User: What surface of the SMI1-KNR4 cell-wall protein from Pontibacter lucknowensis does this antibody Fv cover?

Target: MGLKCEGSTIESIEKEQNKRGIRLPKAYKDFLRVCGEGAAQLFCGDVIELRHLDYINDSGRETYEAAFGQKCPSNIFFILEHHGYSYCYFKLNDGDNPDLYLLVYGDEVTNELFGKIDHLLDYKIGLLKK

Starting design: VH: EVKLLESGPGLVQPSQTLSLTCTVSGFSLTRFGVSWVRQPPGKGLEWIAAIYRRGRKDYNSALKSRLSINRDTSKSQVFLKMNSLQTEDTAIYFCTRDGPGGIAYYWGPGTMVTVSS VL: DIQMTQSPPSLSASLGDKVTITCQASQDVFQYLAWYQQKPGKAPRQLIRYASKLDLGTPSRFSGSGSGRDFSFSISNVASEDIASYYCLQESGPPTFGAGTKLEIK

In silico complex, binder last:
């Protein structure tokens, strides 16, 4: 690939899991071990780093509640944020490779199945090669 | 219907502080943010600042030391201040509504600011 | 800030031509690019978002393509109402415009 990524340590991922009392899916932990501290070329402009998960989830939960008028389910976990309008999330305890959803809070709110975590990575890589 | 309207002083002197107000209607500032864009006469567009729906702010890096953007969500107003004005700050100033996929489908009509002695 | 290099600075076309304008970003902006039209004396109008998605009311003869750092905007079957300046805008980081392209009809 030639992309420059900085991965999160196993210890930092376990710290986040313990802090939140959750178990993250294997596919997301694998992503974090490769790019959890940044992949500037791949995710420029998106907030995706492990160290920003508090921000990403606080922002995502507030936006979900604004969009749907109901409390955000506790099993929804946000992993990507762009300018307070676009978010990716998966459901906790939904297997080792859960579905990703794309929430867009615009004039029309959309909340659609995007794919899997590896599909997101392949999609972003495909944009760079074009 | 979404509307944005800029208001400002028109003519200001060098070294003074510019104060602009964008009054919005048809949407809440807690739902969509606002950007300021300027255009010097006969020249291109220059984005200068934004305040996003959740209150985060971005500034054009070349102007950042002179800029302040704020809002009053209850009055549906966004404020731009620019210190230490110079003649090259002469421009039409637009406010725009931000959103996913572009800073604006919606623009105000713009307000002319002339910086001259 | 991300620099956007837009080409050409001006363009002269005949009615019915296809014209193409390009923008190149100094770093990857992925799909976070929009195209604007500005007619003389008017505020800009967004034509395209997410590099290629036509906004509501944008005629189908307008198109956008590209991703990453290299983007193109095309008008097929150029009409007299297309006389305007055109700008790209990246929104990956803090927004920045390209310098613009002035389209004239000869």
């Amino acid at each position: 690939m030639g992309l420059k990524c900085e991965g999160s340590t196993i210890e930092s991922i376990e710290k986040e899991q313990n802090k939140r009392g959750i178990r993250l899916p294997k596919a997301y932990k694998d992503f974090l071990r490769v790019c959890g501290e940044g992949a500037a070329q791949l995710f420029c402009g998106d907030v995706i780093e492990l160290r920003h998960l508090d921000y990403i989830n606080d922002s995502g939960r507030e936006t979900y509640e604004a969009a749907f008028g109901q409390k955000c389910p506790s099993n929804i976990f946000f992993i990507l944020e762009h300018h307070g309008y676009s978010y990716c999330y998966f459901k906790l305890n939904d297997g080792d490779n859960p579905d990703l959803y794309l929430l867009v809070y615009g004039d029309e709110v959309t909340n659609e199945l995007f794919g899997k975590i590896d599909h997101l990575l392949d999609y972003k890589i495909g944009l760079l090669k074009k | 219907e979404v509307k944005l309207l800029e208001s400002g002083p028109g003519l200001v002197q060098p070294s003074q502080t510019l104060s602009l107000t964008c009054t919005v209607s048809g949407f809440s500032l807690t739902r969509f943010g606002v950007s300021w864009v300027r255009q010097p006469p006969g020249k291109g567009l220059e984005w200068i600042a934004a305040i996003y729906r959740r209150g985060r702010k971005d500034y054009n890096s070349a102007l950042k030391s002179r800029l302040s953007i704020n809002r009053d969500t209850s009055k549906s107003q966004v404020f731009l201040k620019m210190n230490s004005l110079q003649t090259e700050d002469t421009a039409i100033y637009f406010c725009t509504r931000d959103g996913p996929g572009g800073i604006a489908y919606y623009w105000g009509p713009g307000t002319m600011v002339t910086v001259s002695s | 800030d991300i620099q956007m290099t837009q080409s050409p600075p001006s363009l002269s076309a005949s009615l019915g031509d296809k014209v193409t304008i390009t923008c190149q970003a100094s770093q990857d902006v992925f799909q976070y690019l929009a195209w604007y039209q500005q007619k003389p004396g008017k505020a800009p109008r967004q034509l395209i978002r997410y590099a290629s998605k036509l906004d509501l009311g944008t005629p189908s003869r307008f198109s956008g393509s590209g991703s990453g750092r290299d983007f193109s905007f095309s008008i097929s079957n150029v009409a007299s109402e297309d006389i305007a300046s055109y700008y790209c805008l990246q929104e990956s980081g803090p927004p920045t415009f390209g310098a613009g392209t002035k389209l004239e009809i000869k």

Model: It covers strands and loops around target His82, Tyr85 and Tyr105, flanked by helices bearing Glu62 and Leu127 and a loop containing Cys44. Numbering is sequential along each chain, not by antibody convention. All structures and outcomes here are a model's predictions, plausible but experimentally unchecked.

User: Each trial starts from the baseline, the best design so far. What does heavy-chain Arg97→Asn in CDR-H3 do?

Model: It is predicted to impair binding severely. Arg97 forms a salt bridge with target Asp107, which short, neutral asparagine probably cannot replace. The variant has no reliable pose.

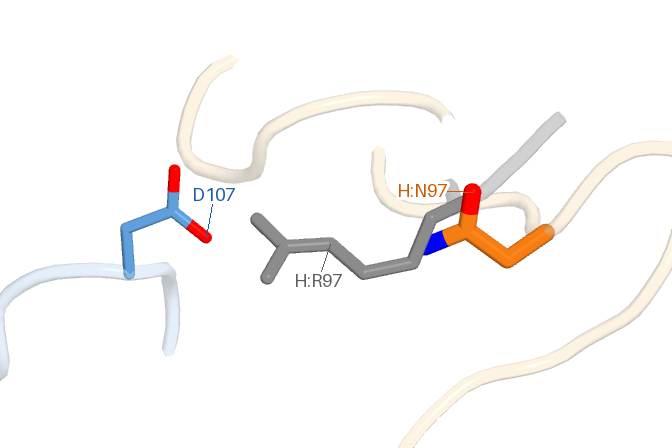
Heavy-chain Arg97→Asn near target Asp107, with the old side chain gray, the new one orange and the target blue. Only one of the repeated predictions is pictured each time, with dashes for its possible hydrogen bonds; some don't hold up in repeat predictions, and the text doesn't count them.

User: What about heavy-chain Phe32→Ala, Arg53→Ser and Pro100→Ile, with light-chain Phe30→Tyr?

Model: The calculation strongly disfavors them. In the baseline, Phe32 lies against target Gly106 and Asp107, Arg53 hydrogen-bonds to target Thr63 and Gly84, Pro100 meets target Tyr85, and Phe30 spans the target's Cys44 loop and Leu127 helix. With the new pose uncertain, no single change can be blamed.

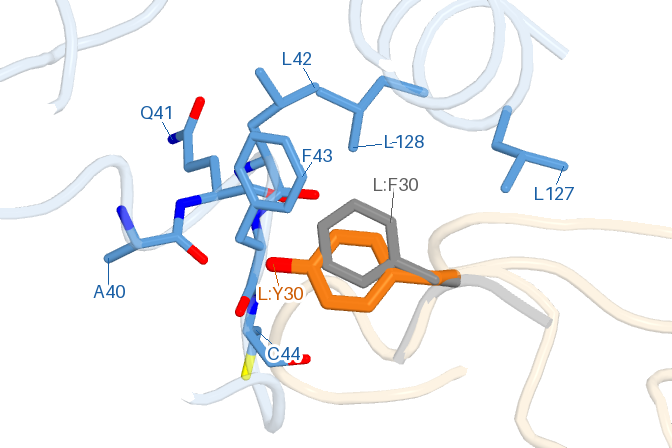
Light-chain Phe30→Tyr, overlaid on the earlier pose, near target Cys44, Leu127 and Leu128.

User: And heavy-chain Tyr52→Thr and Arg56→Gln in CDR-H2, with light-chain Asp28→Gln in CDR-L1?

Model: This set underperforms in silico. Tyr52 and Arg56 only graze target His83, while Asp28 rests on target Leu128. The replacements cannot be placed with confidence, leaving the cause open.

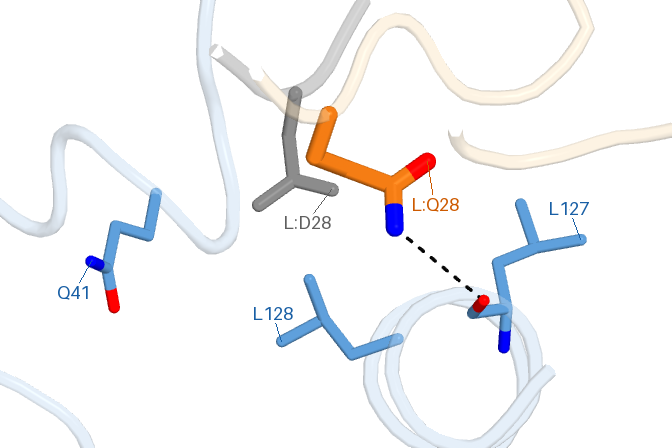
Light-chain Asp28→Gln near target Gln41, Leu127 and Leu128.

User: How does heavy-chain Tyr106→Leu in CDR-H3 fare?

Model: It is predicted to be harmful. The tyrosine merely brushes target Asp107, and the variant's pose is unresolved, so contacts do not explain the loss.

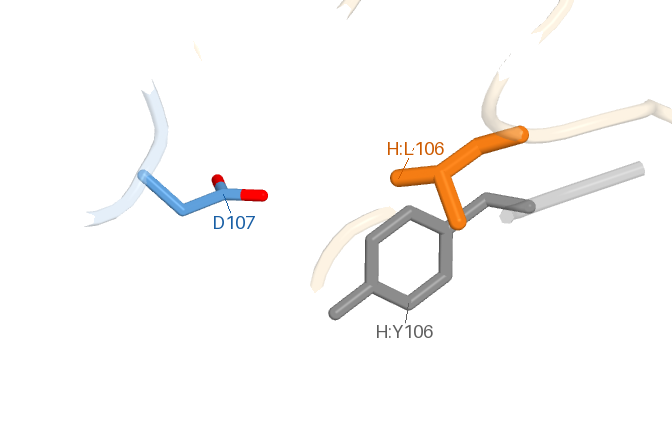
Heavy-chain Tyr106→Leu near target Asp107.

User: Suppose heavy-chain Gly99→Tyr and Tyr106→Phe accompany light-chain Gln27→Gly?

Model: Together they underperform badly in silico, with no dependable pose. The original residues make only glancing contact with target Tyr85, Asp107 and Cys44, respectively. A large ring replacing glycine might crowd CDR-H3, but that change is not isolated.

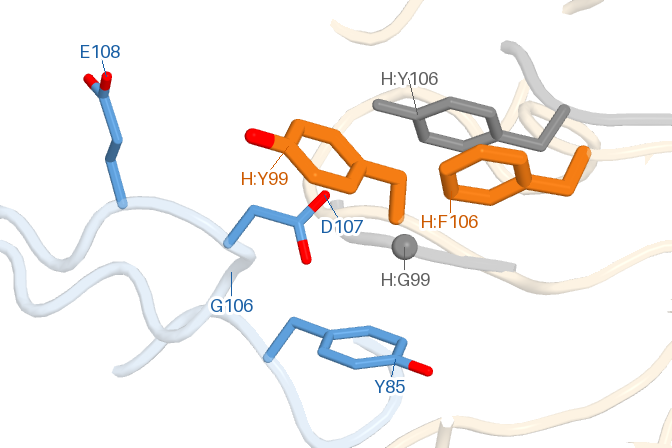
Heavy-chain Gly99→Tyr and Tyr106→Phe near target Tyr85, Gly106 and Asp107.

User: What of heavy-chain Phe32→Ile and Gly99→Thr, with light-chain Gly93→Leu?

Model: The calculation disfavors them. The ring over target Gly106 and Asp107 goes, and glycines skirting target Tyr85 and His83 gain branched side chains. Packing or loop shape could suffer, though the pose is too uncertain to tell.

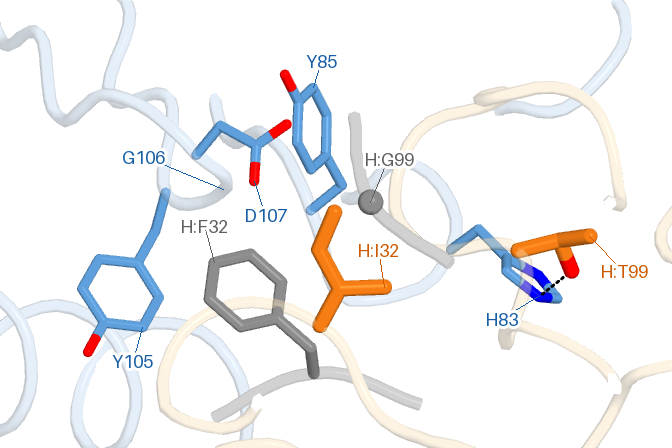
Heavy-chain Phe32→Ile and Gly99→Thr near target Tyr85, Gly106 and Asp107.

User: What does light-chain Phe30→Gln in CDR-L1 do?

Model: It outperforms the baseline in silico and is carried forward. Phenylalanine packs broadly, from the target's Cys44 loop to Lys124, Leu127 and Leu128. Glutamine gives up the leucines, stays against target Phe43 and Cys44, and hydrogen-bonds to target Asp46, Lys124 and the Cys44 backbone. Its amide apparently satisfies polar groups that the ring could only cover.

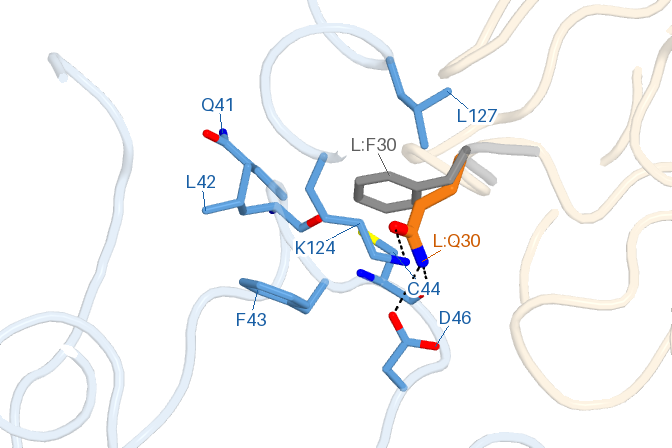
Light-chain Phe30→Gln near target Phe43, Cys44, Asp46 and Lys124.

User: And heavy-chain Tyr105→Gln and Tyr106→Phe, with light-chain Tyr32→Leu?

Model: These are predicted to be very harmful. Both heavy-chain tyrosines sit at the fringe of target Asp107, whereas light-chain Tyr32 hydrogen-bonds to target Asp46 and leans on His82. Leucine cannot make that bond, a possible contributor, but no trustworthy pose emerges.

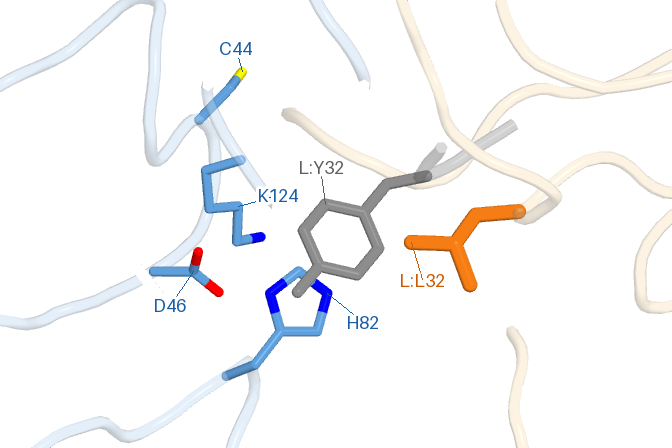
Light-chain Tyr32→Leu near target Asp46 and His82.

User: How about heavy-chain Arg56→Lys and Pro100→Glu, with light-chain Tyr50→Lys and Gly93→Ser?

Model: The group is heavily disfavored by the calculation, and its pose is uncertain. Only Pro100 has substantial baseline contacts, against target Tyr85 and Val104 through Gly106. A charge may suit that largely nonpolar patch poorly, although the other changes could matter.

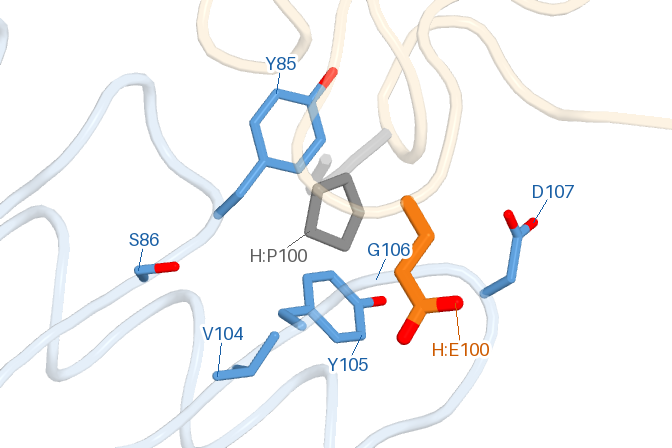
Heavy-chain Pro100→Glu near target Tyr85, Val104, Tyr105 and Gly106.

User: What happens with heavy-chain Arg31→Tyr in CDR-H1?

Model: It is predicted to impair binding. Arg31 rests on target Tyr105 and hydrogen-bonds to the backbone of target Gly106 and Asp107. Tyrosine keeps the packing and reaches target Ala66, but loses those bonds, while heavy-chain Phe32 and Arg53 shed some packing. The added bulk seems a poor exchange.

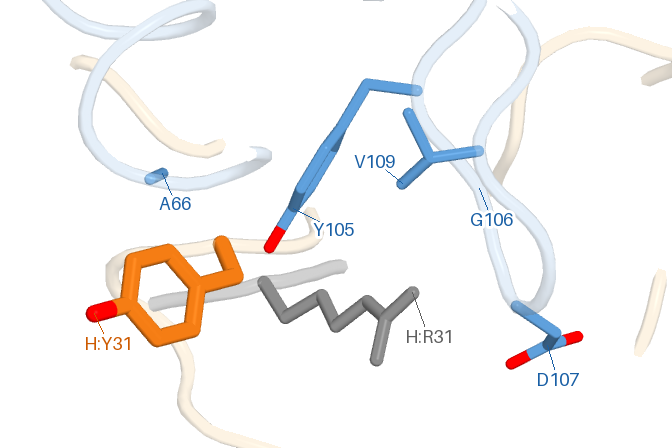
Heavy-chain Arg31→Tyr near target Ala66, Tyr105, Gly106 and Asp107.

User: And heavy-chain Gly99→Pro, with light-chain Asp28→Gly and Ser92→Asp?

Model: They underperform in silico. In CDR-L3, Asp92 retains serine's bond to the target Gly45 backbone and adds bonds to target His82 and His83, but approaches the like charge of target Asp46. Gly28 loosens contact with target Cys44. Pro99 still only skims target Tyr85, and neighboring Pro100 loses target Val104 and Tyr105. Repulsion and lost packing may outweigh the new bonds.

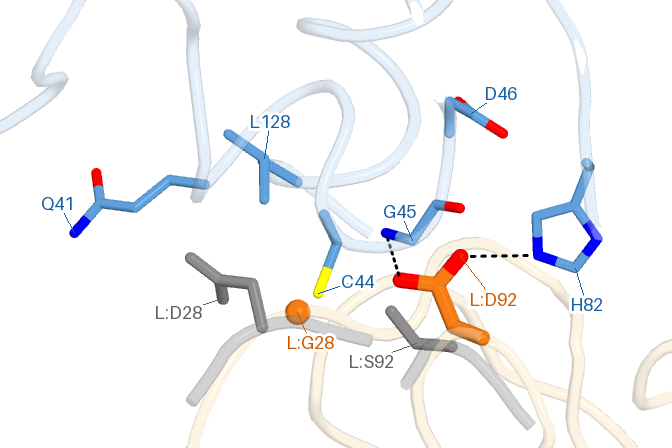
Light-chain Ser92→Asp and Asp28→Gly near target Cys44, Gly45, Asp46 and His82.

User: What about heavy-chain Arg31→Asp, with light-chain Asp28→Leu, Glu91→Ser and Ser92→Thr?

Model: The calculation favors this set, which becomes the baseline. Asp31 trades arginine's backbone partners for a hydrogen bond to target Tyr105. Leu28 shifts from target Cys44 to Leu128, a natural hydrophobic match. Ser91 loses glutamate's backbone bonds to target His82 and His83, while Thr92 exchanges the target Gly45 bond for a backbone bond to His82 and packing against Cys44. The gain cannot be assigned to one substitution.

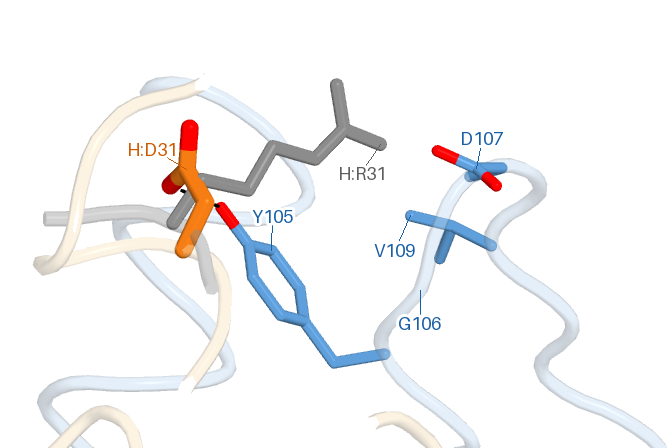
Heavy-chain Arg31→Asp near target Tyr105, Gly106 and Asp107.

User: How does heavy-chain Pro100→Tyr in CDR-H3 compare?

Model: It is predicted to be harmful. Both residues contact target Tyr85 and Val104, but tyrosine picks up target Ser86 and leaves Gly106. Proline's compact, rigid ring may fit better or hold the loop in shape.

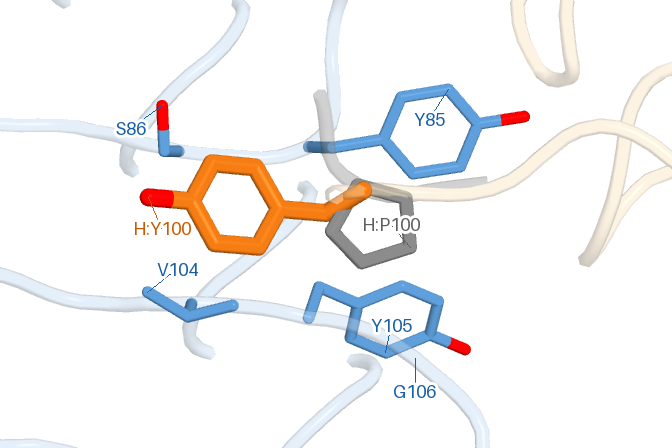
Heavy-chain Pro100→Tyr near target Tyr85, Ser86, Val104 and Gly106.

User: And heavy-chain Asp31→Val?

Model: Valine underperforms in silico. It still touches target Tyr105 but cannot keep aspartate's hydrogen bond. As with tyrosine at this position, packing alone appears insufficient.

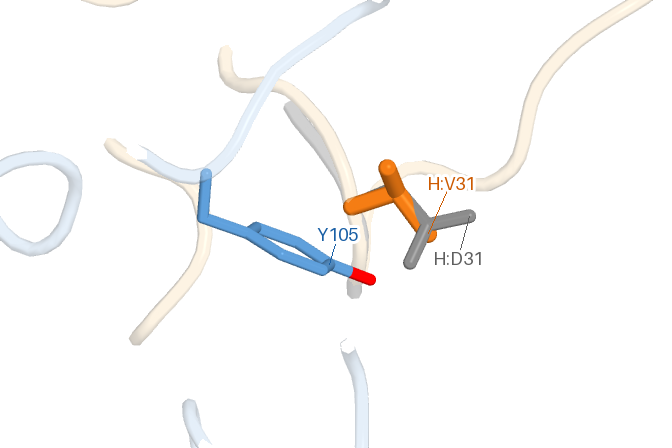
Heavy-chain Asp31→Val beside target Tyr105.

User: What do heavy-chain Phe32→His and Gly33→Asn in CDR-H1 do with light-chain Tyr32→Gln?

Model: They are predicted to improve binding greatly, and all are carried forward. His32 keeps phenylalanine's contact with target Gly106, leaves Asp107, and both packs against and hydrogen-bonds to target Tyr85. Asn33 preserves glycine's backbone bond to target Tyr85 and adds one to the His83 backbone. Light-chain Gln32 hydrogen-bonds to target His82, which tyrosine was only resting against.

Elsewhere, heavy-chain Arg56 gains a salt bridge to target Glu81, while heavy-chain Arg54 loses target Ser59. The richer polar network plausibly explains the gain, though individual contributions are unknown.

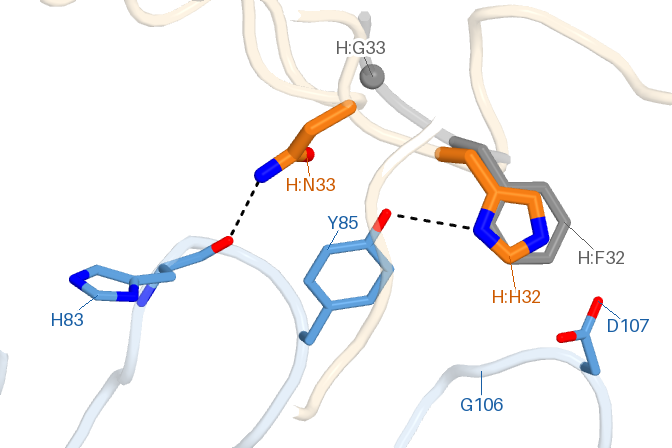
Heavy-chain Phe32→His and Gly33→Asn near target His83, Tyr85 and Gly106.

User: What about light-chain Thr92→Arg?

Model: The calculation disfavors it sharply. Threonine sits against target Cys44, where a long, charged side chain may not fit. That remains an inference, since the variant has no convincing pose.

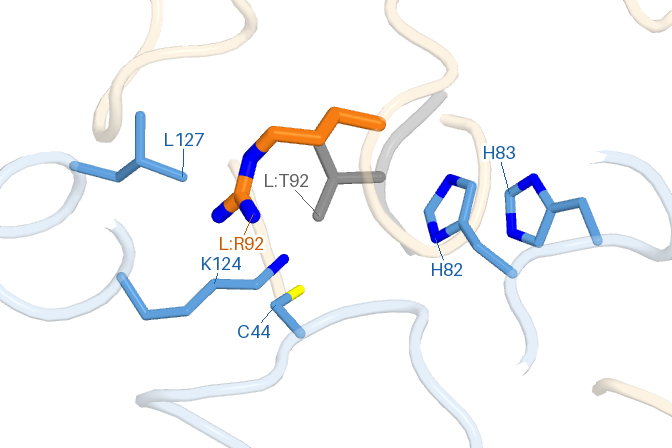
Light-chain Thr92→Arg near target Cys44, His82 and His83.

User: And heavy-chain Arg56→Asn?

Model: It is predicted to impair binding markedly, and the pose becomes uncertain. Asparagine lacks the reach and charge for the salt bridge to target Glu81, the likely reason.

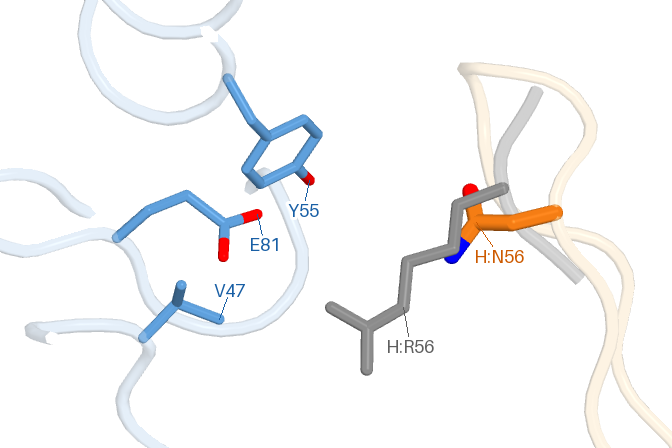
Heavy-chain Arg56→Asn near target Val47, Tyr55 and Glu81.

User: Which design is best overall?

Model: It combines heavy-chain Arg31→Asp, Phe32→His and Gly33→Asn with light-chain Asp28→Leu, Phe30→Gln, Tyr32→Gln, Glu91→Ser and Ser92→Thr. It far outperforms the start in silico, with a confidently modelled interface.

Final design: VH: EVKLLESGPGLVQPSQTLSLTCTVSGFSLTDHNVSWVRQPPGKGLEWIAAIYRRGRKDYNSALKSRLSINRDTSKSQVFLKMNSLQTEDTAIYFCTRDGPGGIAYYWGPGTMVTVSS VL: DIQMTQSPPSLSASLGDKVTITCQASQLVQQQLAWYQQKPGKAPRQLIRYASKLDLGTPSRFSGSGSGRDFSFSISNVASEDIASYYCLQSTGPPTFGAGTKLEIK

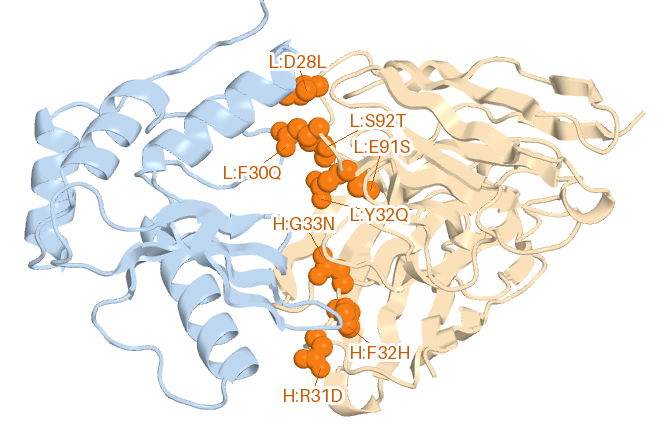
The final complex, with the target pale blue, the binder pale orange and side chains that differ from the start as orange spheres.

User: So what does this target want from a binder?

Model: The predictions favor hydrogen-bonding side chains around its aromatic center: heavy-chain Asp31 at target Tyr105, heavy-chain His32 and Asn33 at target Tyr85 and His83, and light-chain Gln32 at target His82. They also favor light-chain Gln30, whose final partners are target Lys124 and the Leu42 backbone.

Heavy-chain Arg54, Arg56 and Arg97 pair with target Glu62, Glu81 and Asp107, respectively, and heavy-chain Arg53 bonds to target Thr63 and Gly84. Modest-sized side chains supply packing: heavy-chain Pro100 at target Tyr85 and Val104, light-chain Thr92 at target Cys44, and light-chain Leu28 at target Leu127 and Leu128. Several of these choices are supported only in combination.

The predictions argue against neutral asparagine at heavy-chain 56 or 97, packing without a hydrogen bond at heavy-chain 31, and bulk at heavy-chain 100 or light-chain 92. They also favor keeping heavy-chain Tyr106 over leucine, despite its slight contact with the target.